# Tuning a minibinder against Mediator subunit 22

The target was isoform Surf5A of Mediator of RNA polymerase II transcription subunit 22.

Target sequence: MATQRVLPQSKETLLQSYNKRLKDDIKSILENFTEIIKTAKIEDETQVSRPAQAEQDHYEMHVRAANIVRAGESLMKLVSDLKQFLILNDFPSVNDAISLQNQQLRSLQEECDKKLISLRDEIAIDLYELEEEYYSSRYK

Starting minibinder: GERERLKRSLIEILAPVFRRLYRRLLGGDDDDEEEVDALVRKAARLTAEAAPERGVSAELIELFSALA

Here is the predicted structure of the unmutated complex.
């Protein structure tokens, strides 16, 4: 919500875009990793009962791995963009301006940490529900 | 060659990261540690293989190390 504009609006909007990029990249890594593990856990059963599905599973795992690499590359670009943002906003008197902006950076880091925890919890709930459906189907 | 060394280095960095993710997201009380290690290392190998030769930079390796 942009209605709490204590900072210049252009800088607040940019920081919000960094936060969204961070959440999206972390979510991509977590989701793709989870799918790789889920697929790998059933791979031996699939190879025995459905060999053609096993080839699709191998392809899916490879695509998921590539998505993890892409998310890592996106995070590297985000870190670089964030560093440049800090430099550009720190070019006035270095020592005093750095102290003020370090507090803002710490607040952003804390917000990112909270969002990582929330995403982890959301994915854990989804995986728990999927695991219950999977084992219920397998044992029946 | 250099590509194989970077790939192996990336696998060794990714394995602990993925093991941590497994424990946080998927872990159960009765997990077989040998099976978990095999799954985690398979995911790390697949990810390292997806990082093309041009793209396995020192920065990518450092990023994943920081996540561990």
């Amino acid at each position: 919500m942009a209605t709490q504009r204590v900072l210049p609006q252009s800088k607040e909007t940019l920081l919000q875009s960094y936060n969204k990029r961070l959440k999206d990249d972390i979510k991509s890594i977590l989701e793709n990793f989870t799918e790789i593990i889920k697929t790998a856990k059933i791979e031996d059963e699939t190879q025995v009962s459905r060999p053609a599905q096993a080839e699709q599973d191998h392809y899916e795992m490879h695509v998921r791995a590539a998505n993890i690499v892409r998310a890592g590359e996106s995070l590297m670009k985000l870190v670089s963009d964030l560093k440049q943002f800090l430099i550009l906003n720190d070019f006035p008197s270095v020592n005093d301006a750095i102290s003020l902006q370090n507090q803002q950076l710490r607040s952003l880091q804390e917000e990112c940490d909270k969002k990582l925890i929330s995403l982890r919890d959301e994915i854990a709930i989804d995986l728990y529900e999927l695991e219950e459906e999977y084992y219920s189907s397998r044992y029946k | 060659g250099e590509r194989e060394r970077l790939k192996r280095s990336l696998i060794e960095i990714l394995a602990p990261v993925f093991r941590r993710l497994y424990r946080r997201l998927l872990g159960g009380d009765d997990d077989d540690e040998e099976e978990v290690d095999a799954l985690v290392r398979k995911a790390a190998r697949l990810t390292a293989e997806a990082a093309p030769e041009r793209g396995v930079s020192a920065e990518l390796i450092e990023l994943f190390s920081a996540l561990a």

Every structure and binding effect described here was computed rather than measured.

## 1. L21A and L46W

The L21A and L46W variant was predicted to underperform the starting design by a wide margin. L21, on the binder's first helix, had rested against target F33, and L46, on the second, against target M61. The variant could not be placed reliably on the target. Alanine may have left a hollow, or tryptophan may have been too bulky. The starting design remained the parent sequence, the base for further mutations.

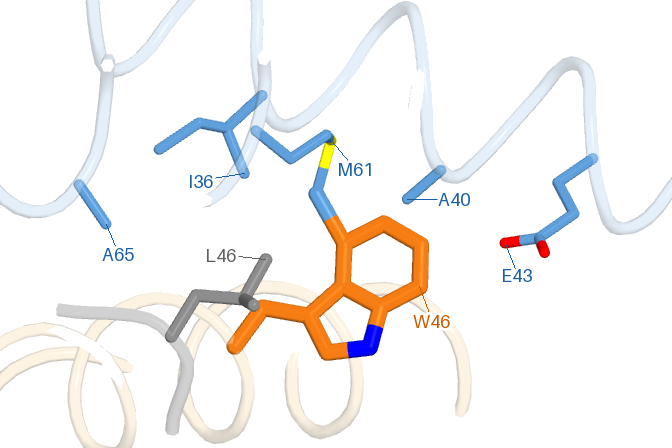
L46W near target I36, A40, E43, M61 and A65, with the old side chain in gray, the new one in orange and target residues in blue. Throughout, dashed lines are the polar contacts of just the one model drawn; the text follows the consensus of the predictions, so the two can differ.

## 2. R24E and A38R

With R24E and A38R in place, the binder was predicted to hold the target more tightly. R24 had grazed target R120, whereas E24 made no lasting contact. A38 had lacked a steady partner, and R38 just reached target A40. Removing a positive charge near R120 may have eased repulsion, though such faint contacts explain little. Both mutations were carried forward.

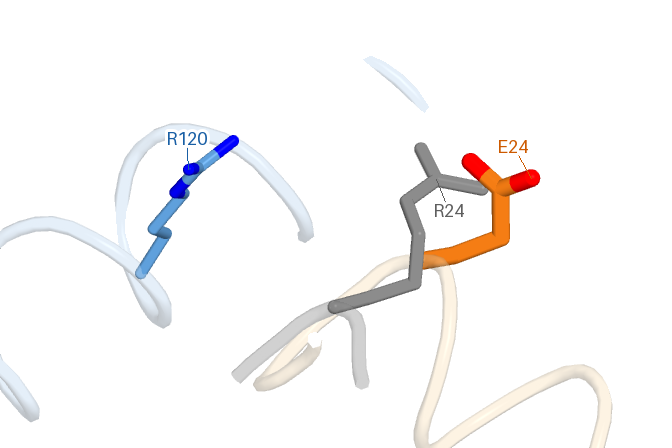
R24E beside target R120.

## 3. F18L, L21M and L46N

The verdict on F18L, L21M and L46N was much poorer predicted binding. F18 and L21 had shared target F33, L21 also touched target L30, and L46 covered target M61. No dependable binding mode emerged. Losing an aromatic ring or putting a polar amide against methionine could have weakened this greasy interface. The set was dropped.

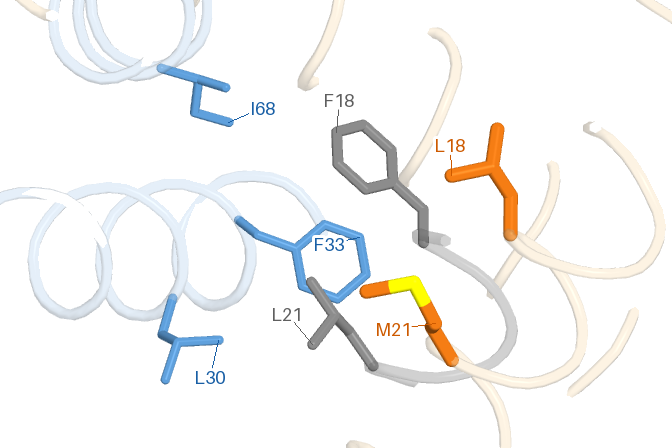
L21M and F18L, overlaid on the earlier design's pose, with target L30, F33 and I68.

## 4. L21M, L25Y and V56T

For the L21M, L25Y and V56T variant, computed affinity improved. M21 kept leucine's contacts with target L30 and F33 and added I29, plausibly through its longer, flexible side chain. Position 25 switched from target L116 to L30, and binder L26 picked up target T34. On the third helix, T56 only brushed target E73 and M76, as valine had.

All three mutations joined the parent sequence. Since L21M appeared here too, the previous loss more likely involved F18L or L46N.

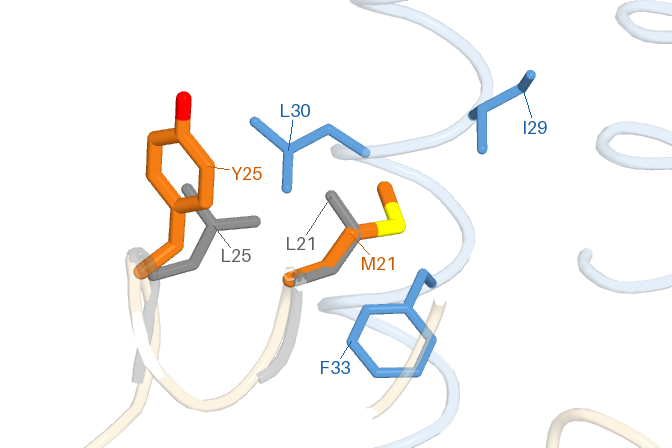
L25Y and L21M with target I29, L30 and F33, the old binder overlaid on the new pose.

## 5. E12H and A66E

The E12H and A66E pair roughly matched the parent sequence in the predictions. Neither position engaged the target before or after. The binder shifted, its Y22 lost a hydrogen bond and packing with target K41, and its R54 approached the similarly charged target R70, all with little net effect. Neither mutation was kept.

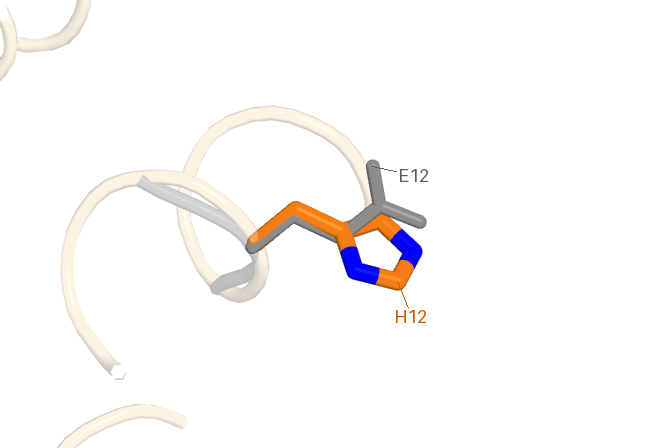
E12H, the old binder overlaid on the new pose, with no target residue close enough to draw.

## 6. Y22R and L60Y

Once Y22R and L60Y were introduced, modelled binding was far looser. Y22 had lain against target F33, I37 and K41, hydrogen bonding to the lysine, while L60 sat over target G72 and M76. The variant's placement was too uncertain to read. Arginine would bring positive charge near K41, and tyrosine might crowd the close approach that glycine allows. Both were discarded.

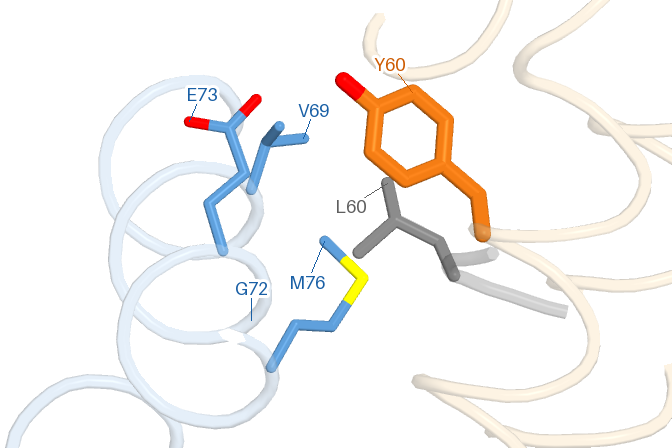
L60Y, overlaid on the earlier design's pose, with target V69, G72, E73 and M76.

## 7. E59D and F64G

E59D and F64G added up to much poorer predicted binding. D59 still touched target M76, but G64 gave up phenylalanine's contact with target I29, and binder L46 lost target H62. Glycine removes hydrophobic bulk and tends to destabilize helices, making it the likelier cause. The parent sequence stood.

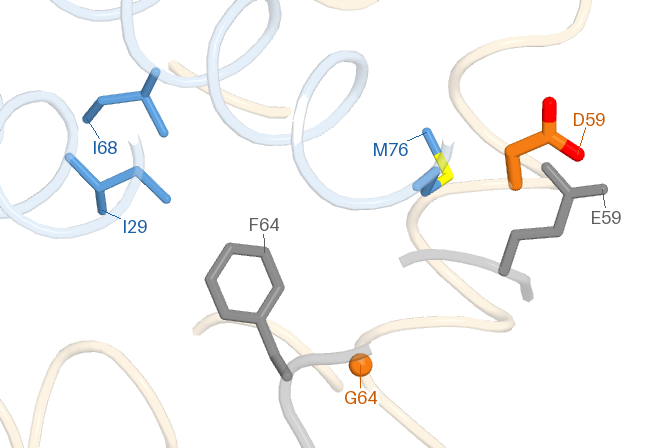
E59D and F64G with target I29, I68 and M76.

## 8. R8F and L39M

For the R8F and L39M variant, predicted affinity declined. Position 8 stayed out of contact, and M39 met the same target residues as leucine: I37, A40 and K41. Elsewhere, binder Y22 let go of target K41 and binder L46 of target H62, while binder R54 settled against target V69 and E73, near the positive R70. Methionine may have altered the fit, but the local contacts gave no clear explanation. The pair was left behind.

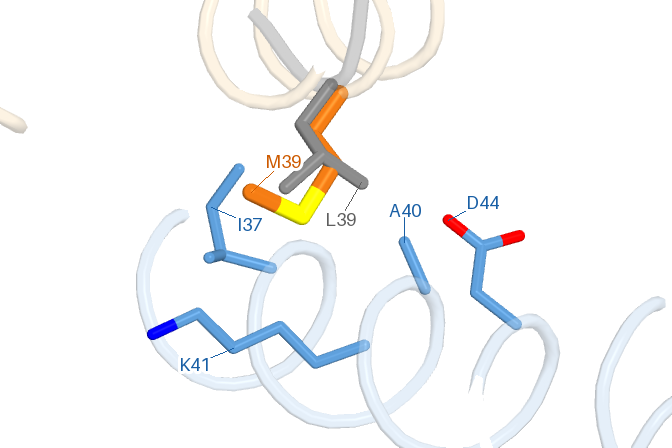
L39M with target I37, A40, K41 and D44.

## 9. Y25L and F64K

The Y25L and F64K combination was predicted to fall far short of the parent sequence. Y25 had touched target L30 and F64 target I29, but the variant yielded no trustworthy complex. Earlier designs had accommodated leucine at 25, so suspicion fell mainly on placing a charged lysine in hydrophobic surroundings. Neither mutation was retained.

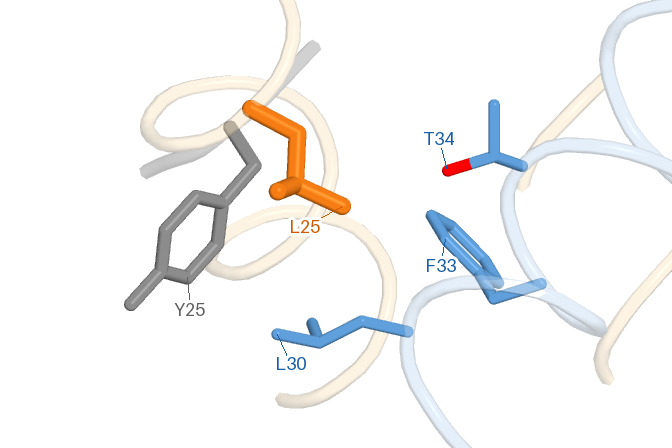
Y25L with target L30, F33 and T34.

## 10. K7R, S9E, T47V and L67F

With K7R, S9E, T47V and L67F, the binder was expected to bind more tightly. Only position 47 contacted the target: threonine had met I68, and valine met both A65 and I68. Exchanging a hydroxyl for a methyl group plausibly suited that nonpolar patch, although the other mutations may have contributed. Binder K42 gained target A40, while binder Y22 lost its hydrogen bond to target K41. This became the parent sequence.

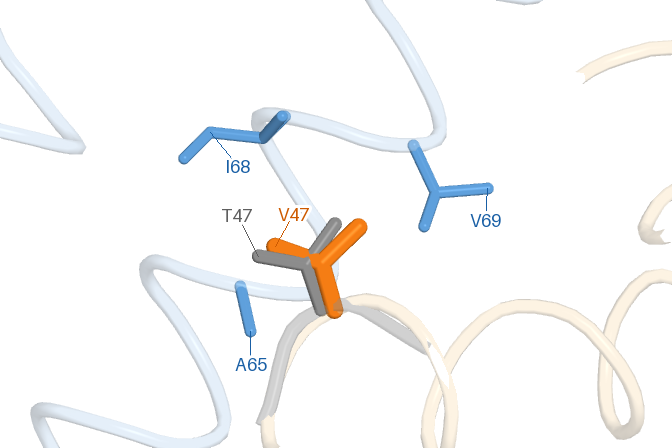
T47V with target A65, I68 and V69, the old binder overlaid on the new pose.

## 11. M21R and L39Q

The bottom line on M21R and L39Q was far weaker computed binding. R21 retained target L30 and F33 but lost I29. Q39 kept target A40 and hydrogen bonded to D44, but surrendered I37 and K41. The binder shifted, separating its Y22, Y25 and A50 from target F33, L30 and A66, respectively. The new hydrogen bond apparently could not repay the lost packing, and the variant was set aside.

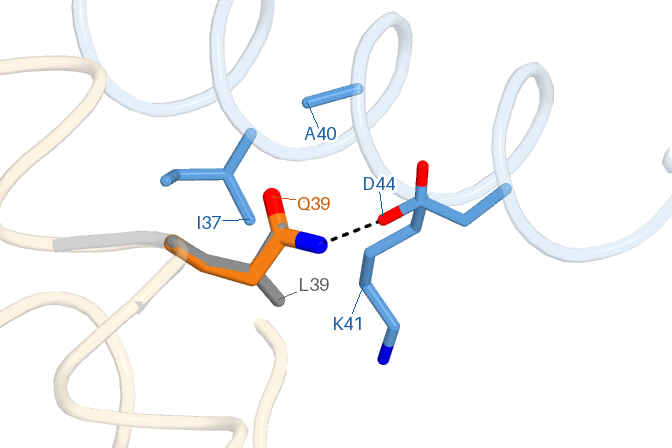
L39Q with target I37, A40, K41 and D44, the old binder overlaid on the new pose.

## 12. F18W, R38N, L39P and L46R

For F18W, R38N, L39P and L46R, predicted affinity fell steeply. F18 had contacted target F33, L39 target I37, A40 and K41, and L46 target M61 and H62, while R38 was peripheral. No reliable arrangement was found for the variant. Proline could have disrupted the second helix, and tryptophan's bulk or arginine's charge could have compounded the damage. None was kept.

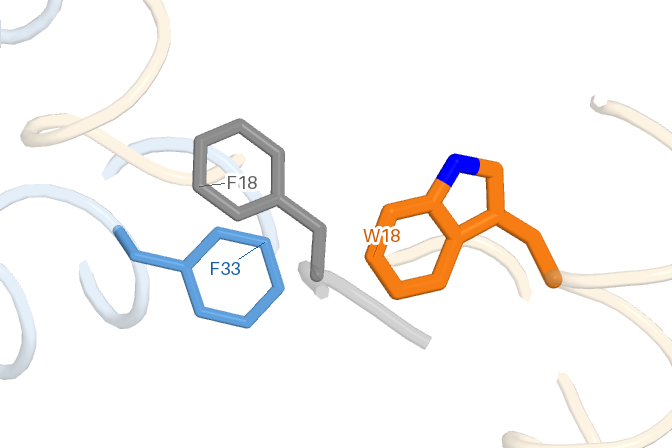
F18W, overlaid on the earlier design's pose, with target F33.

## 13. F18Y, Y25L and L46T

The F18Y, Y25L and L46T set trailed the parent sequence badly in the predictions. Y18 still met target F33, L25 kept target L116 but lost L30, and T46 added target A65 to M61 and H62. The binder moved, pulling its L39 off target I37 and its K42 off target A40. Hydroxyl groups against nonpolar surfaces may have been costly even where contact survived. The parent sequence was unchanged.

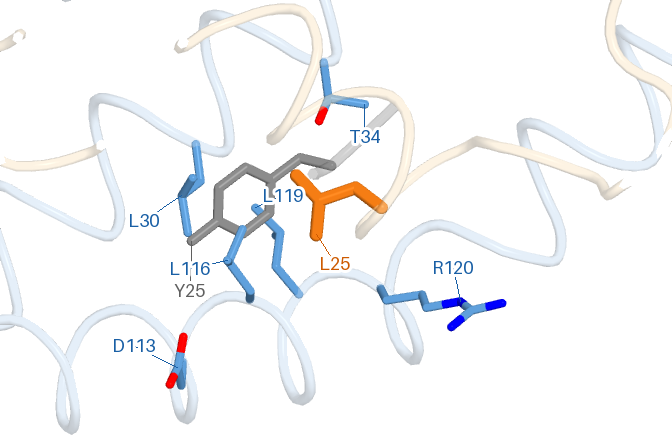
Y25L with target L30, T34, D113, L116, L119 and R120.

## 14. Y25L, L26D and F64W

Once it carried Y25L, L26D and F64W, the binder was predicted to bind more loosely. L26 had covered target F33, T34 and I37, and aspartate held none of them. Position 25 moved from target L30 and L116 to F33 and T34, while W64 kept target I29 and added I68. Those contacts perhaps only partly offset the loss of L26. The variant was not taken forward.

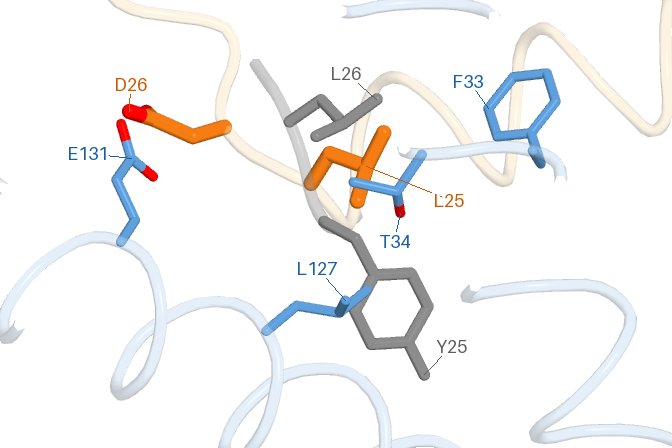
Y25L and L26D with target F33, T34, L127 and E131, the old binder overlaid on the new pose.

## 15. M21F and L60A

M21F and L60A resulted in much poorer modelled binding. F21 held target L30 and F33 but missed I29. L60 had spanned target V69, G72 and M76, whereas alanine merely skimmed M76, probably leaving a gap. Binder F67 gained target I26, but binder K42 and A50 lost target A40 and A66, and binder E35 neared the negative target D44. Both mutations were dropped.

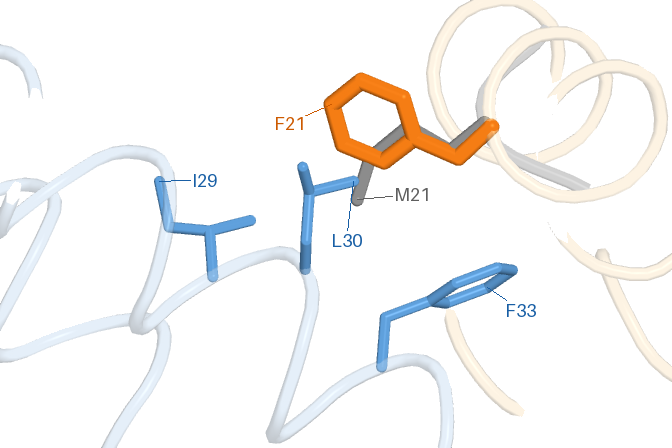
M21F with target I29, L30 and F33, the old binder overlaid on the new pose.

## 16. L39Y and F64Y

For the L39Y and F64Y variant, expected affinity decreased. Y39 traded target I37 for packing and a hydrogen bond with D44, and Y64 traded target I29 for a hydrogen bond to the I68 backbone. A salt bridge formed between binder R38 and target D44, but the one between binder K42 and target E43 broke. Again, polar gains seemed a poor exchange for hydrophobic contact, and the parent sequence stayed.

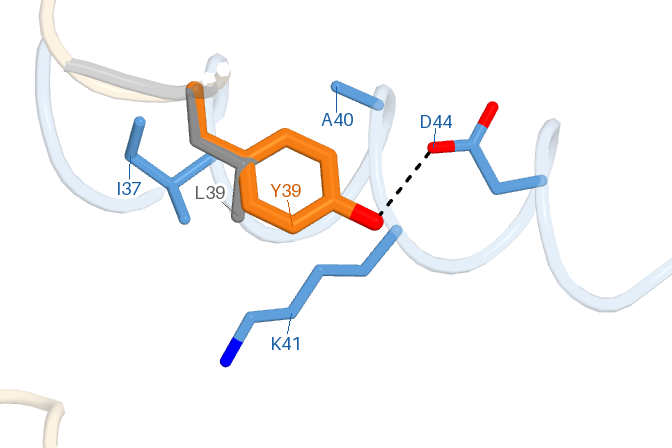
L39Y with target I37, A40, K41 and D44, the old binder overlaid on the new pose.

## 17. P52A and L60M

The P52A and L60M pair was predicted to outperform the parent sequence. M60 kept target V69 and G72 and exchanged M76 for E73. Binder A51 gained target V69, while binder E59 left target M76. Position 52 made no steady contact either way. Methionine may have fitted the shallow surface better, or removing proline may have relaxed the backbone. Both were kept.

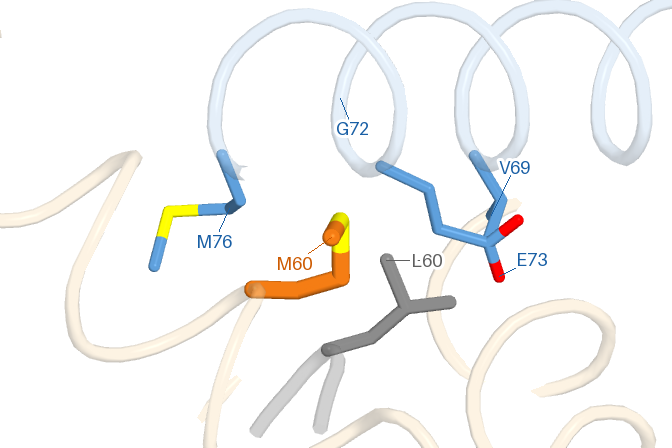
L60M with target V69, G72, E73 and M76.

## What the target wants from a binder

Variant 17 was the best design overall, with a confidently modelled interface and far better predicted binding than the start. It carried K7R, S9E, L21M, R24E, L25Y, A38R, T47V, P52A, V56T, L60M and L67F.

Final sequence: GERERLRRELIEILAPVFRRMYREYLGGDDDDEEEVDRLVRKAARLVAEAAAERGTSAEMIELFSAFA

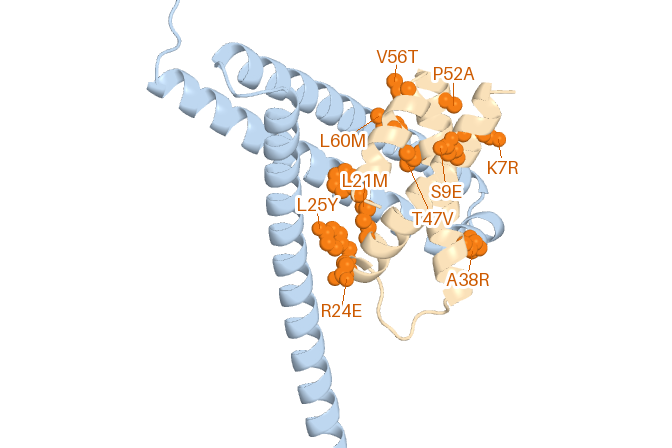
The final complex, with the target in pale blue, the binder in pale orange and side chains that differ from the start as orange spheres.

The predictions favored a broad hydrophobic face, though mutations always came in groups, so individual preferences are inferences. On the binder's first helix, aromatic F18, Y22 and Y25, flexible M21 and aliphatic L26 covered target I29, L30, F33 and I37. The second helix did best with leucine at 39 against target I37, A40 and K41, leucine at 46 against target M61 and H62, and compact V47, A50 and A51 along target A65 to V69. On the third, M60 and L63 covered the surface around target G72. Salt bridges from binder K42 to target E43 and binder R54 to target E73 complemented this packing.

The predictions disfavored variants that put charged or more polar side chains at binder positions 18, 21, 22, 26, 39 or 46, even when new hydrogen bonds formed. They also went against alanine at 21 or 60, large rings at 46 or 60, and proline at 39. Phenylalanine remained the favored choice at 64: although it was not among the final contacts, every variant that replaced it was predicted to bind less well.